The target, a bacterial DUF2442 domain-containing protein: MNSPSLYPENERPVEAWCDLHNVHVRLADGREVITPLWWYPSLYDASPAQRNNIELMLAGVHWPDVDEDLSIRGMLAGWKYPKAKAPEKAA

The starting binder, an antibody Fv: VH: QITLKESGPTLVKPTQTLTLTCTFSGFSLETDVVRVSWIRQPPGKALEWLASIGYGDDTYNNPSLKSRLTVTKDTSKNQVVLTMTNMDPVDTATYYCARMLVGGAFLKTFDIWGQGTLVTVSS VL: DIQMTQSPSSLSTSVGDRVTITCRASQDIKTYLAWYQQKPGKAPKLLIYAADVLQSGVASRFSGSGSGTDFTFTISSLQPEDVATYFCQQGLKRPLTFGQGTKLEIK

Predicted structure:
């Protein structure tokens, strides 16, 4: 018997995808959180198909093919892989 | 301050089901994006990750033990429960619960551990 | 599954000596590697994550390096309180796996 959830429903992910450069997560309140792929080497080094195989969680998103997890609060707080290196300006 | 503590029986007979409870404080599986994990260590042997449970409904079990393991939580009590069926003498180990940090920044590391509880499986 | 192999399995050396322990992953784990210290009868303690980042409150004589498949853990000057077993752990893919450990003793 669990207590009622205290998670803010407005931060619940409702859609997520990656494009060439970024992770995108749309929240139930309409905000879109965007963080660079290079923050997460597991995603940055993955194929487009792996990056876009995504499971939405109550307060985060999960990539089963590369076993990566991002919390919404972590994305908002700017948490990234500690030694992530910005790519050279490619284009 | 963050603490975790394992509780449950220390002696189990072969074929019985083991139930261990991890009681934690200083964080919440309801509001924090972390996981609580069960890890065991047979005497003199390597650590083996058993299972993790997170703030949502997500659970992850080691495939080698998948059919034997159930992990559940009660977030209002800050508890996680491991159930492991059909115990065998080879399952004799110290069982730990630990907080697992998740996400790219934290690399699935176990930053805070309970003291552990030795479970002996013997006739 | 990603297998983690440590070398050596045991090591006996003197206070003040430099200690080096290696860990090899069976596949590329980038820098998703942690090192733990476990003293007899105690739970493991996280020392290093992300291959080379020292956990808060951990003595500066401990360090790590490496990426890909080959990783090194170093104690720059061994102290008596460093007698323990040391483990590496990969955090890239489930199942999360640990090295078999290196038992460190003082001569």
């Amino acid at each position: 018997m669990n207590s009622p959830s205290l998670y803010p429903e407005n931060e619940r992910p409702v859609e997520a995808w990656c494009d060439l450069h970024n992770v995108h997560v749309r929240l139930a309140d309409g905000r879109e959180v965007i963080t660079p792929l290079w923050w997460y080497p597991s995603l940055y080094d993955a194929s487009p198909a792996q990056r876009n195989n995504i499971e939405l969680m109550l307060a985060g998103v999960h990539w089963p093919d590369v076993d990566e997890d991002l919390s919404i609060r972590g994305m908002l707080a700017g948490w990234k892989y500690p030694k992530a290196k910005a790519p050279e300006k490619a284009a | 301050q963050i603490t975790l503590k394992e509780s449950g029986p220390t002696l189990v007979k072969p074929t019985q089901t083991l139930t261990l409870t991890c009681t934690f404080s200083g964080f919440s599986l309801e509001t924090d994006v972390v996981r609580v994990s069960w890890i065991r260590q047979p005497p003199g042997k390597a650590l083996e990750w058993l299972a993790s449970i997170g703030y949502g409904d997500d659970t992850y079990n080691n495939p080698s033990l998948k059919s034997r393991l159930t992990v559940t939580k009660d977030t209002s009590k800050n508890q996680v429960v491991l159930t492991m069926t059909n115990m065998d003498p080879v399952d004799t180990a110290t069982y730990y619960c630990a907080r697992m940090l998740v996400g790219g920044a934290f690399l699935k590391t176990f930053d805070i551990w309970g003291q552990g509880t030795l479970v002996t499986v013997s006739s | 599954d990603i297998q983690m192999t440590q070398s050596p399995s045991s090591l006996s050396t003197s206070v003040g000596d430099r200690v080096t322990i290696t860990c090899r992953a069976s596949q590329d784990i980038k820098t998703y590697l942690a090192w733990y210290q476990q003293k007899p009868g105690k739970a493991p303690k996280l020392l290093i994550y992300a291959a080379d980042v020292l956990q808060s409150g951990v003595a500066s004589r401990f360090s790590g390096s490496g990426s890909g498949t080959d990783f090194t853990f170093t104690i720059s000057s061994l102290q008596p309180e460093d007698v323990a077993t040391y483990f590496c752990q990969q955090g890239l893919k489930r199942p999360l796996t640990f090295g078999q450990g290196t038992k460190l003793e003082i001569k």

Residues are numbered sequentially along each chain. The site includes an acidic strand, target D67, E68 and D69, met by heavy-chain R35 and K108 and light-chain R94. Heavy-chain CDR-H3 also rests against a loop carrying target W79 and Y81, while CDR-H2 lies against target M57 and A59.

All structures and binding changes here are computed, not measured. Each variant is compared with the parent sequence, the best design up to that point.

Q: Is the heavy-chain V102→T variant predicted to be a stronger or weaker binder than the parent sequence?

A: Neither, about on par with it, so valine stays. This CDR-H3 valine has no stable contact with the target. Threonine, similar in shape, adds a hydroxyl and hydrogen-bonds to target D69, without evident benefit in this setting.

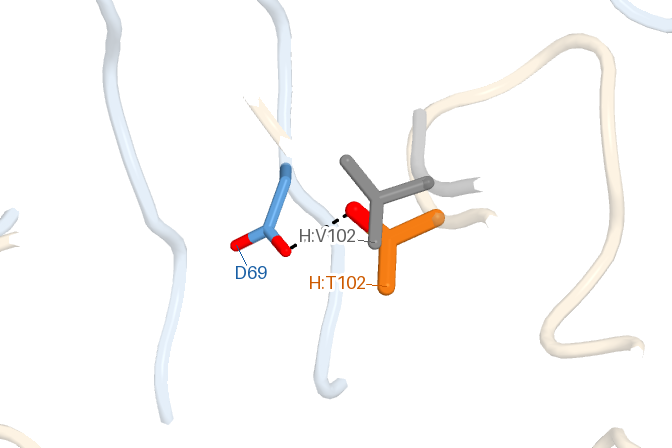
Heavy-chain V102→T beside target D69, with the old side chain gray, the new one orange and the target blue. The close-ups each come from a single predicted structure, whose polar contacts are dashed; some don't hold up in repeat predictions, and the text doesn't count them.

Q: Hypothetically, would heavy-chain K108→T make this antibody worse at binding the target or better?

A: Worse, by prediction. The CDR-H3 lysine lies against target D67 and hydrogen-bonds to its backbone. Threonine loses that hold, probably because it is too short, and it offers the acidic strand no positive charge.

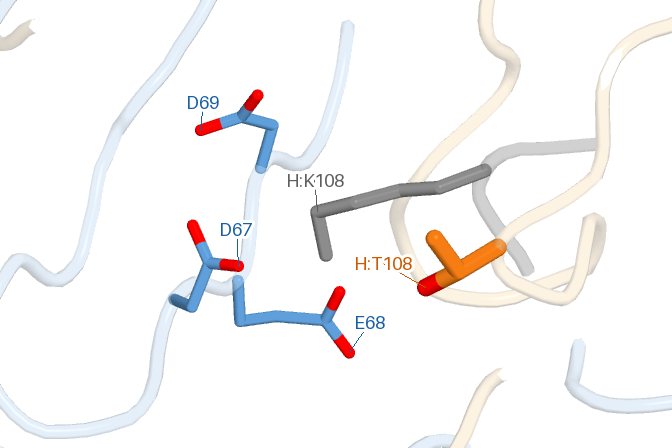
Heavy-chain K108→T with target D67, E68 and D69.

Q: Do heavy-chain G104→S and A105→E together affect how the antibody binds?

A: They seem to: predicted binding improves, and both CDR-H3 substitutions are carried forward. Serine keeps glycine's backbone hydrogen bond to target E68, adds one from its side chain, and touches target Y40 and Y81. Glutamate stays against target W79 but gives up alanine's packing with target K80. Neither substitution is tested alone, so the credit belongs to the pair.

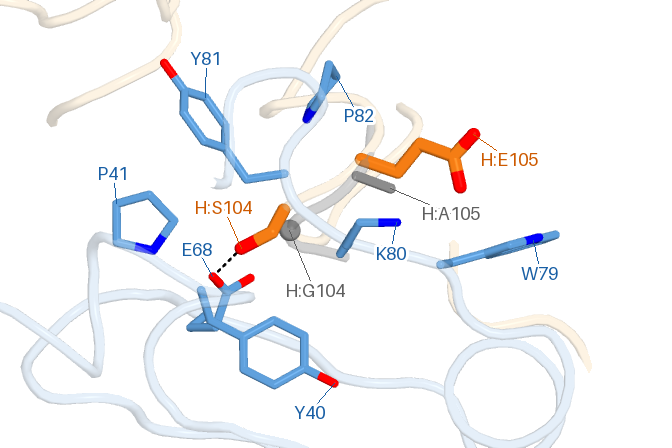
Heavy-chain G104→S and A105→E with target Y40, E68, W79, K80 and Y81.

Q: Is the light-chain K30→Y variant likely to gain or lose affinity?

A: It is predicted to lose affinity. The CDR-L1 lysine forms a salt bridge with target D45, where neutral tyrosine manages only a hydrogen bond. Heavy-chain S104 also loses its hydrogen bonds to target E68, so the cost may extend beyond the missing charge.

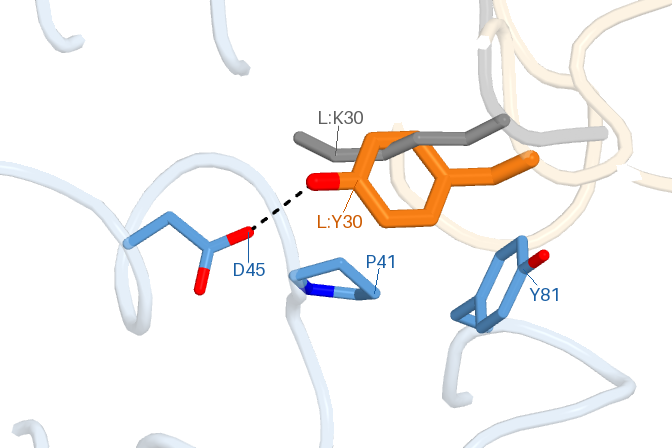
Light-chain K30→Y with target P41, D45 and Y81.

Q: Do heavy-chain F106→I and L107→M disrupt association with the target?

A: Yes, modelled association weakens. In CDR-H3, methionine preserves leucine's contact with target Y81, but isoleucine loses phenylalanine's contact with target W79. The missing aromatic packing is a plausible cause, though the substitutions cannot be judged separately.

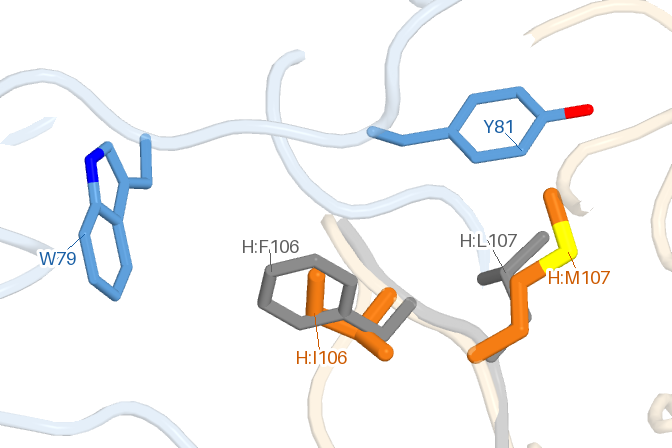
Heavy-chain F106→I and L107→M with target W79 and Y81.

Q: Compare the heavy-chain S104→Y variant with the parent sequence: which is expected to bind more tightly?

A: The parent sequence. Tyrosine reaches further, adding contacts with target P41, L70 and K80 and a hydrogen bond to target S42, but serine's hydrogen bonds to target E68 disappear. Sitting close to the acidic strand may matter more here than covering extra surface.

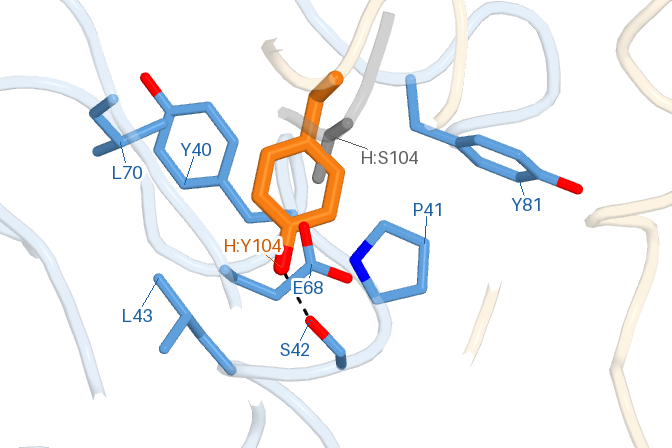
Heavy-chain S104→Y with target Y40, P41, S42, E68, L70 and Y81.

Q: With heavy-chain S104 and E105 in place, is the heavy-chain V102→T variant a stronger or weaker binder than the parent sequence?

A: Stronger, by prediction, and threonine is kept. Valine now touches target D69, and threonine adds a hydrogen bond to that contact. Heavy-chain Y55 also gains hydrogen bonds to the backbone of target A59 and G60. The same substitution is neutral in the starting design, so its value appears to depend on its loop neighbors.

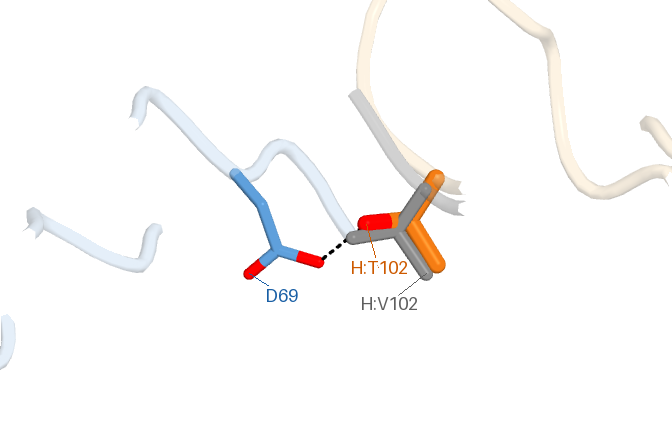
Heavy-chain V102→T with target D69.

Q: Would heavy-chain V33→P and Y55→L make binding worse or better?

A: Far worse, in the model. Proline in CDR-H1 keeps valine's contact with target S71 but not with D69. Leucine in CDR-H2 still touches target M57 but, lacking a hydroxyl, cannot reproduce tyrosine's hydrogen bonds to the target backbone at L58, A59 and G60. Either loss could contribute.

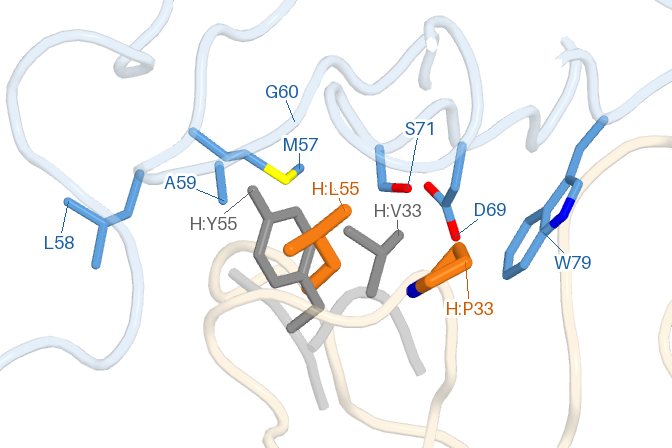
Heavy-chain V33→P and Y55→L with target M57, L58, A59, G60, D69 and S71.

Q: Tell me whether heavy-chain R35→F and G103→Y affect binding.

A: They seem to: computed binding weakens. Phenylalanine in CDR-H1 removes arginine's salt bridge with target D69. In CDR-H3, glycine only grazes target E68 and D69, whereas tyrosine leans on target W79. The antibody also shifts on the target, and lost charge, added bulk or both may be responsible.

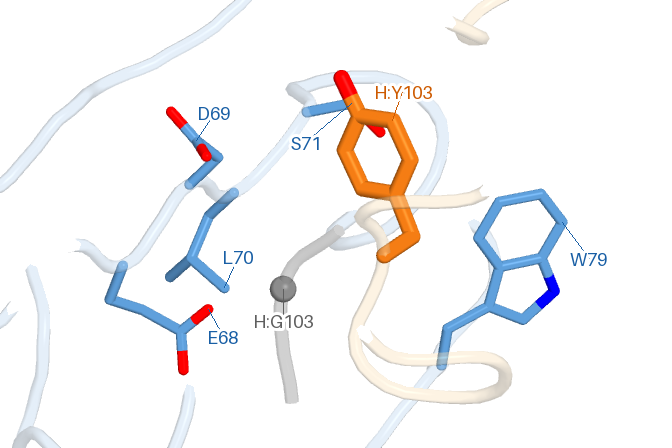
Heavy-chain G103→Y with target E68, D69 and W79.

Q: Assess whether the heavy-chain T109→Y variant is likely to gain or lose affinity.

A: A large loss is predicted. Neither residue makes lasting contact with the target, so direct contacts do not explain it. The bulky ring may disturb CDR-H3 and its surroundings; elsewhere, heavy-chain Y55 loses its hydrogen bonds to target A59 and G60.

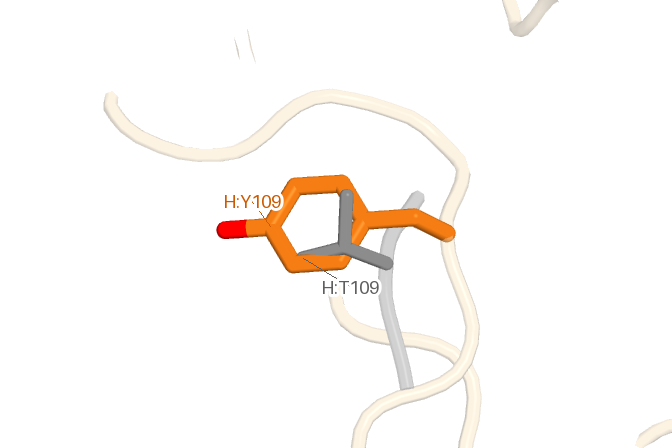
Heavy-chain T109→Y, with no target residue near enough to draw.

Q: Do heavy-chain Y60→L and T102→D disrupt association?

A: Yes, predicted association is severely disrupted. Leucine in CDR-H2 loses tyrosine's hydrogen bond to target H62. Aspartate replaces threonine's hydrogen bond to target D69 with a nearby like charge, and the antibody changes position. Repulsion is a reasonable suspect, although this variant does not isolate it.

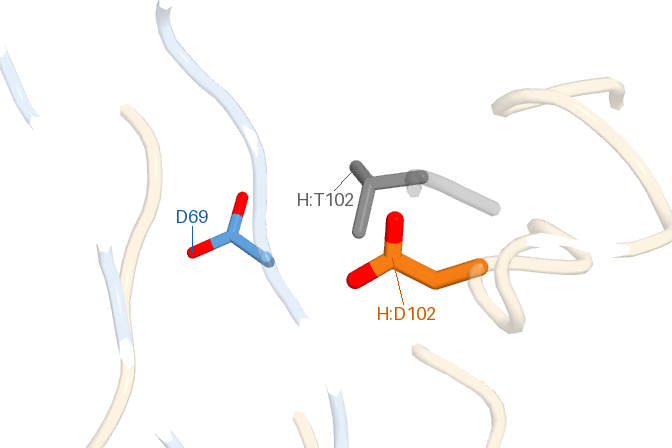
Heavy-chain T102→D with target D69.

Q: Which is expected to bind more tightly, the variant with heavy-chain V33→L and R35→E or the parent sequence?

A: The parent sequence, by a wide margin. There, valine touches target D69 and S71, and arginine pairs with target D69. The variant cannot be placed reliably on the target, so its contacts are unknown. Reversing a charge that faces the acidic strand probably hurts, and the larger leucine may too.

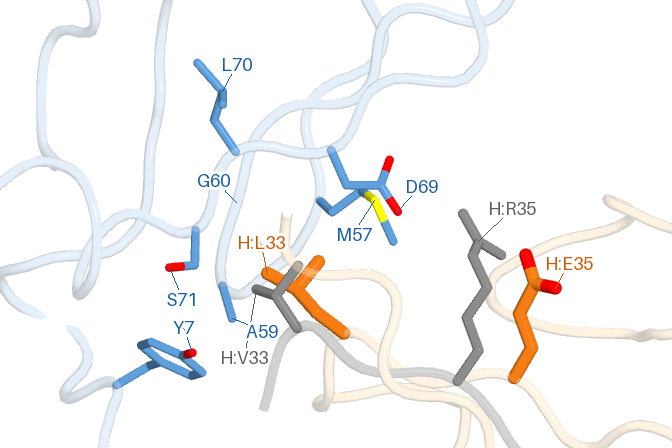
Heavy-chain V33→L and R35→E with target M57, D69 and S71.

Q: Is the heavy-chain L107→W variant a stronger or weaker binder than the parent sequence?

A: Weaker, as modelled. Leucine rests on target Y81, while tryptophan lies against target S42 and E68 instead, suggesting that the large ring does not fit leucine's place. Heavy-chain Y55 also lets go of target A59 and G60.

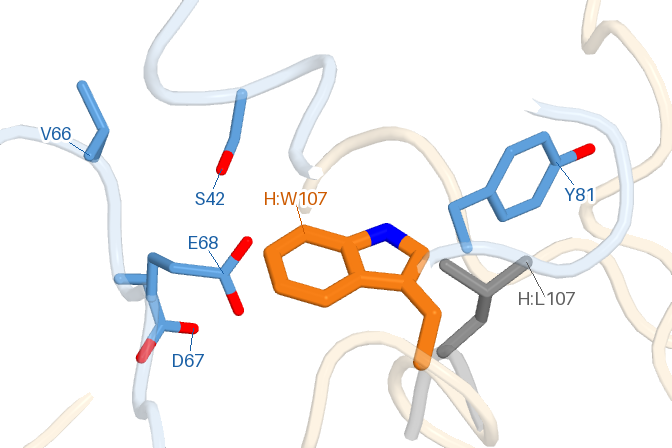
Heavy-chain L107→W with target S42, E68 and Y81.

Q: Hypothetically, would light-chain G91→S make binding worse or better?

A: Better, by prediction, and serine joins the parent sequence. Neither residue at this CDR-L3 position steadily touches the target, so the effect is presumably indirect. Heavy-chain R35 gains a salt bridge with target D67, and heavy-chain V33 and Y55 gain packing with target M57 and L58, respectively. Heavy-chain Y55 loses its hydrogen bonds to target A59 and G60 here too, so that loss alone is unlikely to explain the earlier setbacks.

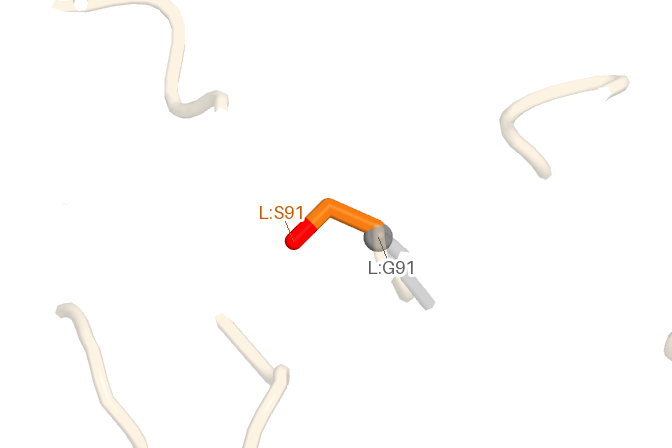
Light-chain G91→S, with no target residue near enough to draw.

Q: Does heavy-chain T102→G affect how the antibody binds?

A: It seems to: predicted binding weakens. With no side chain, glycine loses both the packing and the hydrogen bond with target D69. The backbone hydrogen bond between heavy-chain S104 and target D69 also goes, perhaps because the loop is looser.

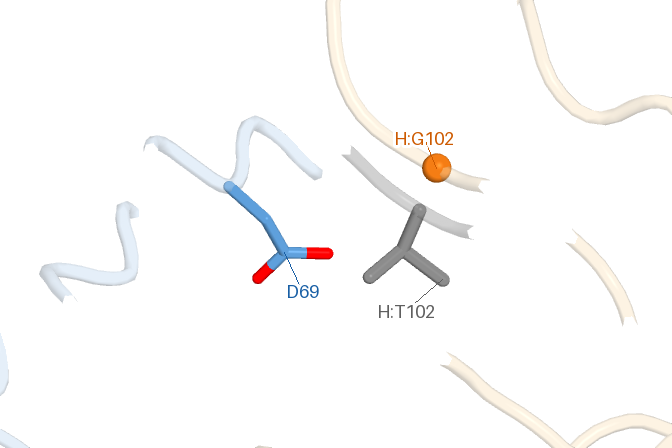
Heavy-chain T102→G with target D69.

Q: Is the heavy-chain T102→N variant likely to gain or lose affinity?

A: It is expected to lose affinity. Asparagine hydrogen-bonds to target D69, as threonine does, and also to target D67. However, heavy-chain R35 loses its salt bridge with target D67, and light-chain T31 its backbone hydrogen bond to target Y81. The new bonds may displace more useful ones.

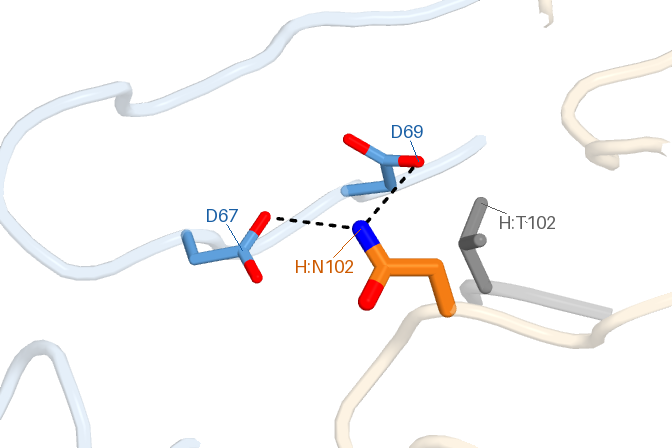
Heavy-chain T102→N with target D67 and D69.

The best design carries heavy-chain V102→T, G104→S and A105→E with light-chain G91→S, and is predicted to bind far better than the starting antibody.

Its sequence: VH: QITLKESGPTLVKPTQTLTLTCTFSGFSLETDVVRVSWIRQPPGKALEWLASIGYGDDTYNNPSLKSRLTVTKDTSKNQVVLTMTNMDPVDTATYYCARMLTGSEFLKTFDIWGQGTLVTVSS VL: DIQMTQSPSSLSTSVGDRVTITCRASQDIKTYLAWYQQKPGKAPKLLIYAADVLQSGVASRFSGSGSGTDFTFTISSLQPEDVATYFCQQSLKRPLTFGQGTKLEIK

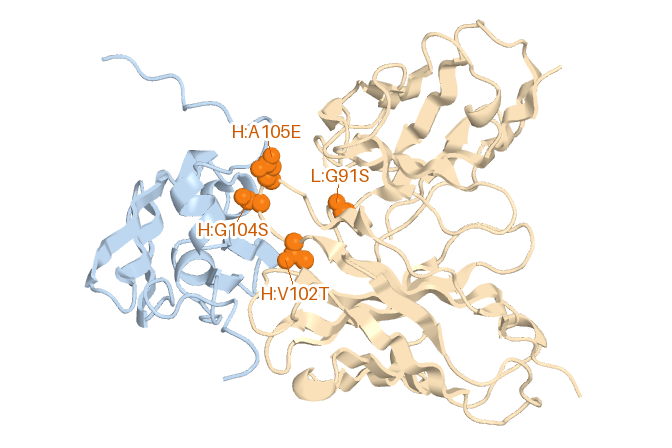
The final complex, with the target pale blue, the binder pale orange and side chains that differ from the start as orange spheres.

The predictions favor a binder that meets the target's acidic residues with positive charges and compact polar groups. Heavy-chain R35 pairs with target D67 and D69, heavy-chain K108 and light-chain R94 engage target D67, and light-chain K30 pairs with target D45. At heavy-chain position 102, threonine's small, branched, hydroxyl-bearing side chain does best against target D69, once heavy-chain S104 and E105 are present.

Around this center, they favor aromatic heavy-chain F106 against target W79, medium-sized hydrophobic heavy-chain L107 against target Y81, heavy-chain V33 and Y55 against target M57, and a hydrogen bond from heavy-chain Y60 to target H62. Most of these are tested only in paired substitutions. Behind the interface, serine is preferred to glycine at light-chain position 91.

They argue against placing acidic side chains beside target D69, shortening or neutralizing the basic residues, and putting large rings at heavy-chain positions 104, 107 or 109, even when the variant gains new contacts.